Mutating a minibinder against a CENP-V/GFA protein

The target was a CENP-V/GFA domain-containing protein from Pseudomonadota.

Target sequence: MSEQSFASGGCLCGKVTYTLANEPARMAQCHCDHCRRSTGTGHMSLAFFKKEDVKIEGQTSSYTTTADDGAQLTRHFCPDCGSRLFGTNTSAPAIISIAVGCVDDSSWFKPQVIVYNKKKPVWDCMDESIKMFDEMPPPAPK

Starting binder sequence: MEELIKELRERLKKYRAELLDDDFIEKLKKQMREKYGDEYSEEEIDEMLEYVIFQLLFQMFVGPKKKQ

Co-folded model of the target and the binder:
């Protein structure tokens, strides 16, 4: 009906939902230990949005970690069903990372890079045409 | 390339609020092309800028590695 949003998504039980007003600025996939452990999957698929484009309905629970410089990364999930939904960081309050697995129609998701490929489980098949890095881009010169 | 990467990291860390601002990123691309255009192609400069943006996004939204 209304064409006011680019995409929408939500948790398994439906208690937390969101709308995304515009397309994401950046899209990527990551196989690092934090991504695998926080989701229980072989990789995380992430789309980075301007916070102003994201409208969240419902209550989330969260897990917060603090970097050495005091910046806090908060991973948000549904307290009732556990779905991992989005992330925020105090050092970049204008940015929200969306866990793409909970998006209703994610056919727009075209990751630009895959990182920590050296941590990829052998069973986790990925699109090899996408630029892959063993760790983070860009690699340090050696 | 090491000098280009260092400058990109410094500039983008300073302007974290603008990491997703298309106008800011286009201006930064033009500045880097002017400064490093004798050493690298425009495509190499633009690509490295995008990679540094991703590095910063992952550092902020994947979390610092404790012992990976």
């Amino acid at each position: 009906m209304s064409e006011q949003s680019f995409a929408s998504g939500g948790c398994l039980c439906g208690k937390v939902t969101y709308t995304l007003a515009n397309e994401p600025a950046r899209m990527a996939q990551c196989h690092c230990d934090h991504c695998r452990r926080s989701t229980g999957t072989g990789h995380m698929s992430l789309a980075f949005f301007k916070k102003e484009d994201v409208k969240i309905e419902g209550q989330t629970s969260s897990y917060t970690t603090t970097a050495d410089d005091g910046a806090q990364l908060t991973r948000h999930f549904c307290p009732d069903c556990g779905s991992r939904l989005f992330g925020t960081n105090t050092s970049a309050p204008a940015i929200i990372s969306i866990a793409v697995g909970c998006v209703d129609d994610s056919s727009w998701f075209k990751p630009q890079v895959i990182v920590y490929n050296k941590k990829k489980p052998v069973w986790d098949c990925m699109d090899e045409s996408i630029k892959m890095f063993d760790e983070m881009p860009p690699p340090a010169p050696k | 390339m090491e000098e280009l990467i260092k400058e990109l990291r410094e500039r983008l860390k300073k302007y974290r609020a603008e990491l997703l601002d298309d106008d800011f990123i286009e201006k930064l691309k033009k500045q880097m092309r002017e400064k490093y255009g004798d050493e690298y192609s425009e495509e190499e400069i633009d690509e490295m800028l995008e990679y540094v943006i991703f590095q910063l996004l992952f550092q902020m939204f994947v979390g610092p590695k404790k012992k990976q």

All structures and changes in binding described here came from prediction, not measurement.

The first variant carried the binder mutations R9L/E50D/Y51W. R9, in helix 1, grazed target P138. In helix 3, E50 formed a salt bridge with target R26, and Y51 lay against target V113, K131, F133, P137 and P138. With these mutations, predicted binding appeared diminished, so the starting sequence remained the working design. D50 kept the salt bridge, but neither L9 nor W51 held target P138, a loss that may have contributed.

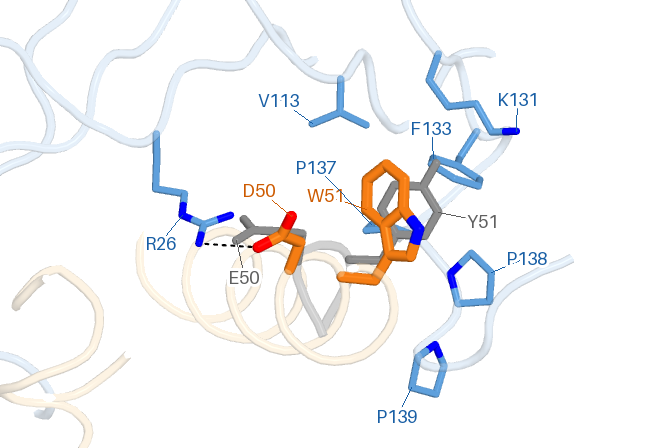
Y51W and E50D near target R26, F133, P137 and P138, with old side chains gray, new ones orange and target residues blue. The close-ups each come from a single predicted structure, whose polar contacts are dashed; the discussion ignores those that don't recur across predictions.

E2F/L57D/Q68N altered E2, which touched target P141, the free terminal Q68, and L57 in helix 3, which rested on target R26, F48 and I95. The variant was dropped, being predicted to bind far worse. No reliable bound arrangement emerged, so contacts could not be compared. A carboxylate facing a largely hydrophobic patch was a plausible cause.

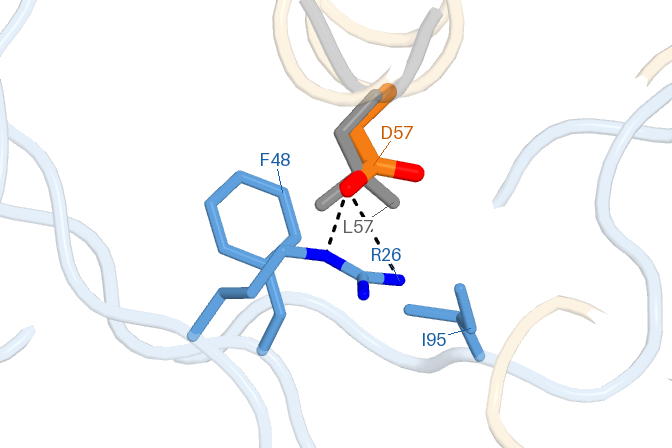
L57D with target R26, F48 and I95.

E50Q/V62M/Q68F changed the salt-bridging E50, the terminus, and V62, which ended helix 3 against target C30 and C35. In silico, affinity declined relative to the working design. M62 additionally reached target L46 and F68 found target R37, while Q50 held target R26 by a hydrogen bond. The added packing perhaps failed to repay the lost charge pair.

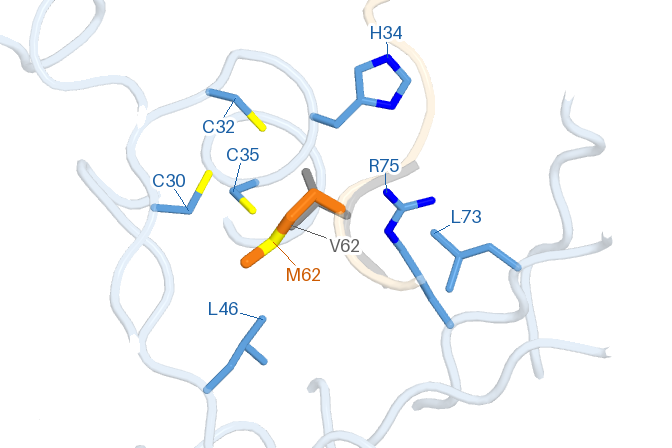
V62M among target C30, C35, L46 and R75.

In A17N/Q55H/K65H, the original loop residue A17 had no lasting partner, Q55 in helix 3 touched target P137 and P138, and K65 in the tail brushed target H34 and Y116. By the model's reckoning, this variant was a stronger binder, and it became the working design. N17 settled against target A92, P93 and A94, hydrogen bonding to the A94 backbone. H55 retained a hydrogen bond to the target P137 backbone and met target M136, while H65 contacted target H34. The new loop anchor probably helped, although no mutation was tested alone.

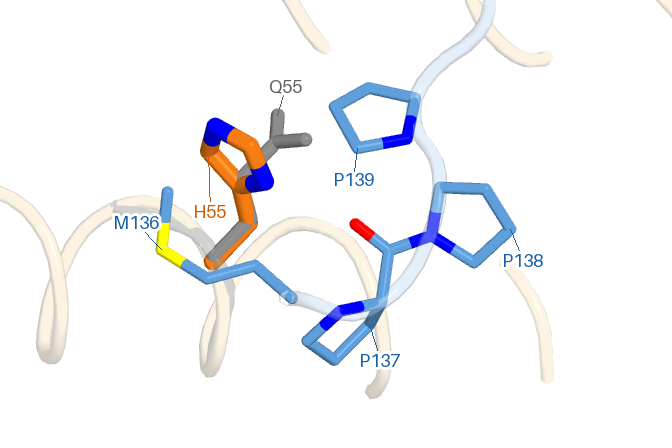
Q55H beside target M136, P137 and P138.

K6Y/F61H/V62W changed the noncontacting K6, along with V62 and F61, whose ring projected from helix 3 among target F48, G87, T88, N89, I95 and S97. Against the working design, predicted binding was far weaker. H61 touched target L46 and hydrogen bonded to target S97, and W62 lay against target C32 and Y116. A polar ring beside a bulky neighbor apparently could not reproduce the phenylalanine's packing.

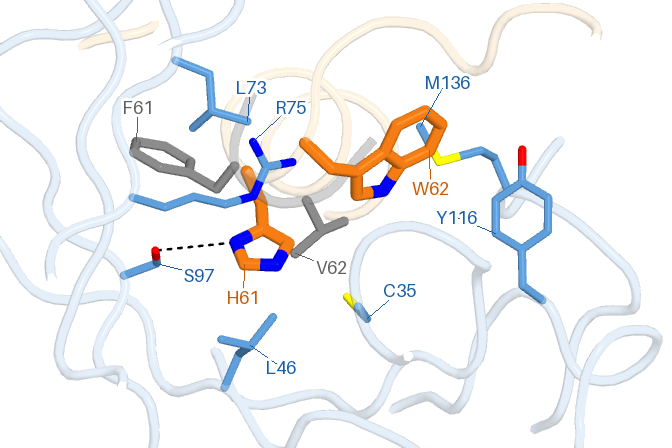
F61H and V62W with target C35, L46, S97 and Y116.

N17S/F54I/H55Q shortened the loop anchor, removed the histidine on target M136, and replaced F54 in helix 3, which spanned target R26, M27, A28, Q112 and V113. When this variant was modeled, the complex was destabilized. S17 kept its hydrogen bond but packed less, I54 reached only target V113 and P137, and Q55 made glancing contact. Coverage shrank at all three sites, so any could have been responsible.

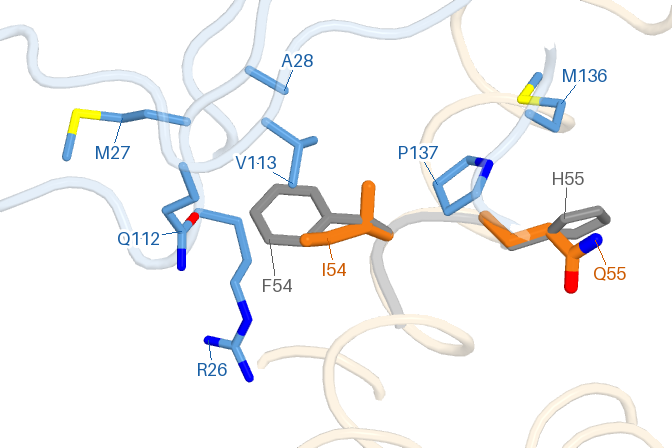
F54I and H55Q near target R26, V113, M136 and P137.

K6Q/F54L/H55F revisited the broadly packed F54 and the hydrogen-bonded H55, together with the unengaged K6. In the presence of these mutations, modeled binding appeared reduced. L54 retained only target R26, and F55 touched target M136 without bonding to the P137 backbone. This suggested a need for a broad ring at position 54, a hydrogen bond donor at 55, or both.

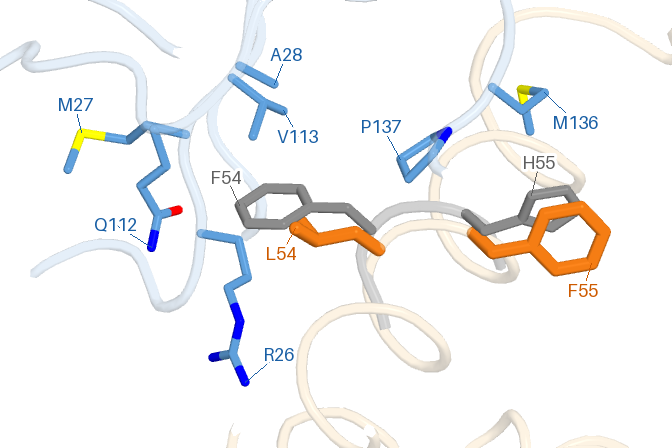
F54L and H55F near target R26, A28, M136 and P137.

E34Q/F58M/V62A involved E34, a helix 2 residue without target contacts, F58, which faced target A28, V113, V115 and M136 from helix 3, and V62, on target C30 and C35. This variant was a keeper, predicted to bind better, and became the working design. M58 gave up target V113 but added C30, L46 and F48. A62 kept target C30 and a hydrogen bond from its own backbone to target R75. Flexible methionine may have followed the surface better, with alanine leaving it room, but their effects were not separated.

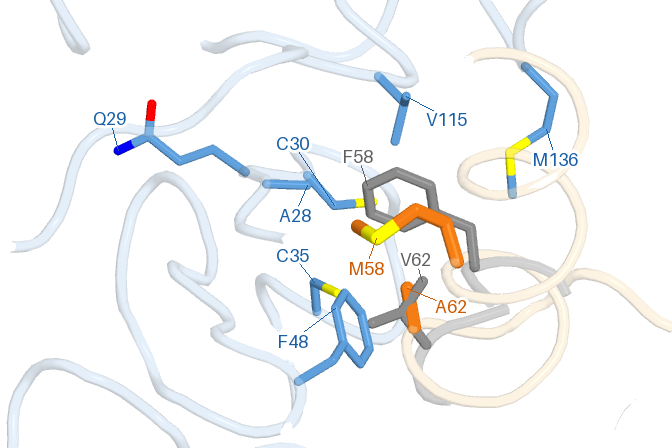
F58M and V62A among target A28, C30, F48, V115 and M136.

L57I/F61H/Q68K changed the terminus and two residues that shared target F48 and I95. Computed affinity fell below that of the working design. I57 retained only target F48, and binder M58 lost target L46, although H61 stayed in its pocket and hydrogen bonded to target S97. Isoleucine's different branching and the cost of burying a polar ring were both plausible penalties.

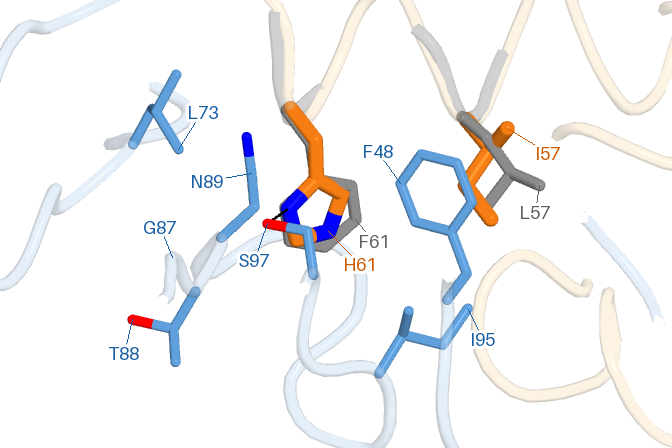
F61H and L57I with target F48, T88, I95 and S97.

N17Y/L20A/F61Y replaced the anchoring N17, the pocket-filling F61, and loop residue L20, which contacted target F48, F49, K50 and I95. The model judged this a far weaker binder than the working design. Y61 preserved the ring's contacts and added hydrogen bonds to the target backbone. However, Y17 lost the bond to target A94, and A20 reached only target A94 and I95. The loosened loop was a likely cause, though a buried hydroxyl might also have been costly.

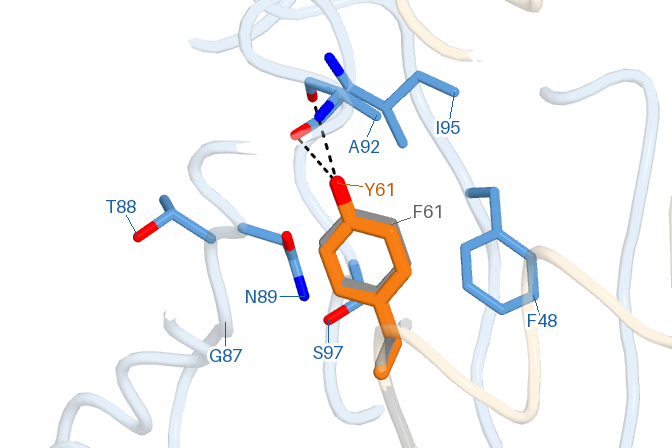
F61Y among target F48, N89, A92 and I95.

In R16S/V52I/F61N, the pocket phenylalanine changed alongside loop residue R16, on target S91, and helix 3 residue V52, on target P138. Compared with the working design, the variant was predicted to be much weaker. S16 bonded to the target S91 backbone, and I52 only skimmed target P138. N61 hydrogen bonded to target R75, R84 and S97, which apparently could not replace aromatic packing.

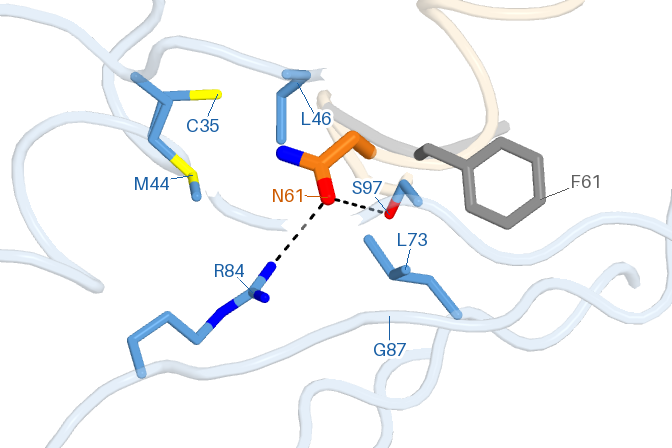
N61 from the F61N mutation near target L46, R84 and S97.

L19A/M48Q/V52L altered loop residue L19, lightly touching target R26 and I95, and two helix 3 residues resting on target P138. Modeling these mutations gave a less stable complex. L52 maintained its contact and A19 remained marginal, but Q48 scarcely reached target P138. Less hydrophobic cover over that proline may explain the decline.

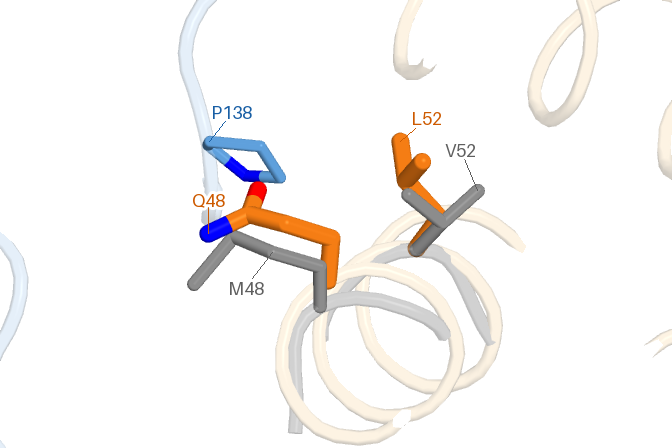
V52L and M48Q beside target P138.

L20G/G63F/K66H removed the leucine lying on target F48 through K50 and I95. In the tail, G63 had grazed target H34, L73 and R75, and K66 target A67 and D68. With these changes, binding appeared diminished in the model. F63 met target C32, H34 and Y116, and H66 bonded to the target T66 backbone, but G20 was nearly detached and binder H65 lost contacts. The result again hinted that L20 mattered.

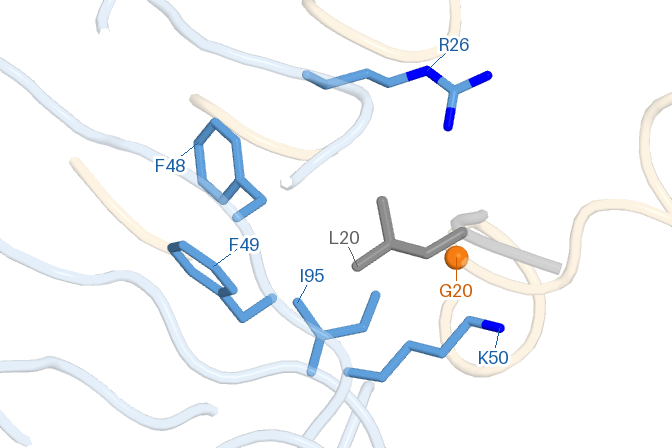
L20G with target F48, F49, K50 and I95.

M60R/F61W/P64Y enlarged the pocket ring and replaced M60, on target N89 and A92, and tail residue P64, on target H34. This variant was discarded, with far worse predicted binding. R60 gained a salt bridge to target D69, W61 occupied the pocket, and Y64 made only faint contact. Farther along the helix, Y51 lost target V113 and V52 lost target P138, suggesting that added bulk or removal of the proline disturbed the fit.

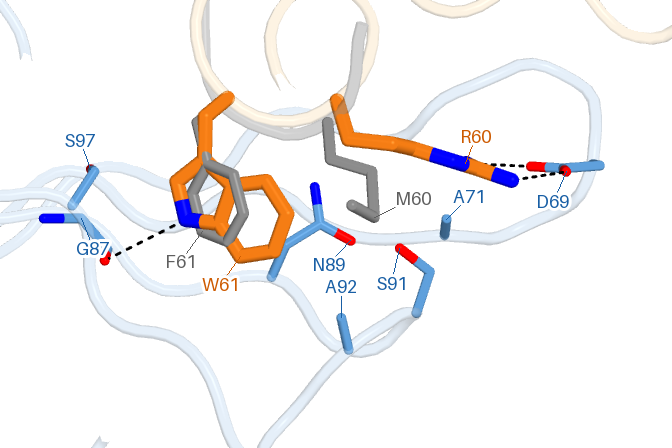
F61W and M60R near target D69, G87, N89 and S91.

H55I/F61R/P64Y removed the histidine bonded to target P137, the pocket ring, and the proline on target H34. In silico, affinity dropped steeply relative to the working design. The binder shifted, I55 lacked the hydrogen bond, and R61 lay close to target R75 and R84. Charge repulsion probably compounded the lost packing, despite a backbone hydrogen bond from Y64 to target H34.

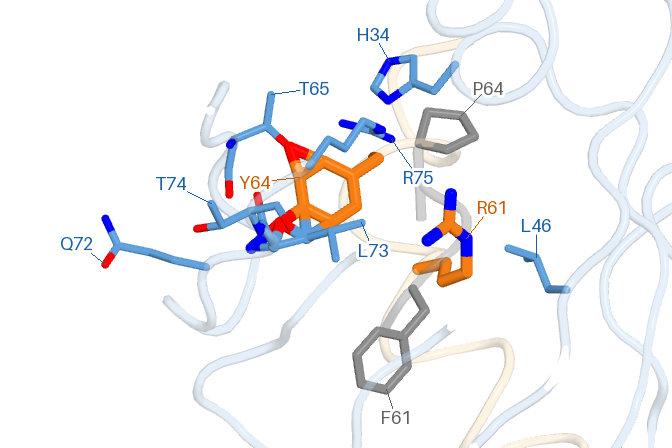
F61R and P64Y with target H34, L46 and R75.

R9E/R16Q/K67A removed three positive charges: R9 grazing target P138, R16 on target S91, and the unengaged K67. By the model's estimate, the variant bound about as well as the working design, which was retained. E9 and A67 of the binder had no stable partners, and Q16 brushed target S91, A92 and I95. These peripheral charges seemed to contribute little overall.

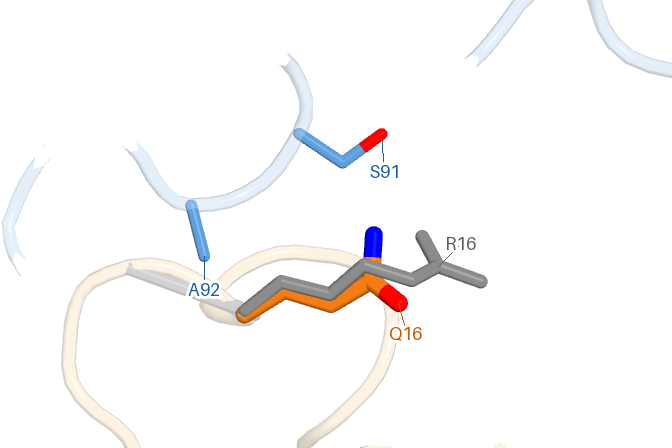
R16Q beside target S91 and A92.

N17Y/E50D/A62D changed the residues contacting target A94, R26 and C30, respectively. Set against the working design, predicted binding was far weaker. D50 preserved the salt bridge, but Y17 touched only target P93, and D62 moved to target C35 and lost the backbone bond to target R75. The broken hydrogen bonds and a carboxylate beside the target cysteines were likely causes.

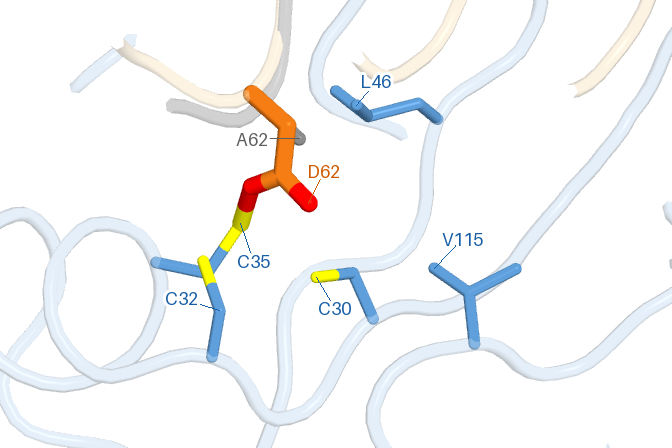
A62D among target C30, C32, C35 and L46.

The best design overall was A17N/E34Q/Q55H/F58M/V62A/K65H, predicted to bind far better than the starting sequence and with a confidently modeled interface.

Final binder sequence: MEELIKELRERLKKYRNELLDDDFIEKLKKQMRQKYGDEYSEEEIDEMLEYVIFHLLMQMFAGPHKKQ

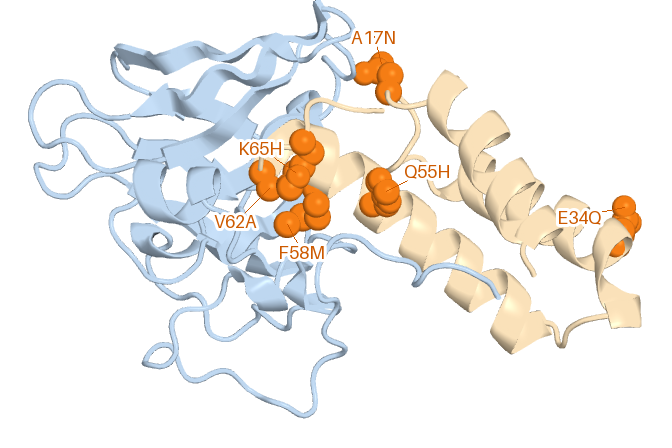
The final complex, with the target pale blue, the binder pale orange and side chains differing from the start as orange spheres.

For this target, the predictions favored a largely hydrophobic face on binder helix 3. Phenylalanine at 61 filled the pocket around target F48 and I95, supported by L57 and a broad ring at 54, while M48, Y51 and V52 covered target P138. Flexible M58 paired with small A62 suited the surface near target C30. Around this core, the favored binder residues were E50 for the charge of target R26, H55 and N17 for hydrogen bonds to the target backbone, and L20 for hydrophobic packing from the loop.

Every variant replacing F61 fared worse, as did those shrinking L20 or F54, placing tyrosine at 17, or putting aspartate at 57 or 62. Because the mutations came in groups, these preferences remain inferences. Together, the predictions argued against trading well-fitted nonpolar packing for extra bulk, buried charge or additional polar contacts.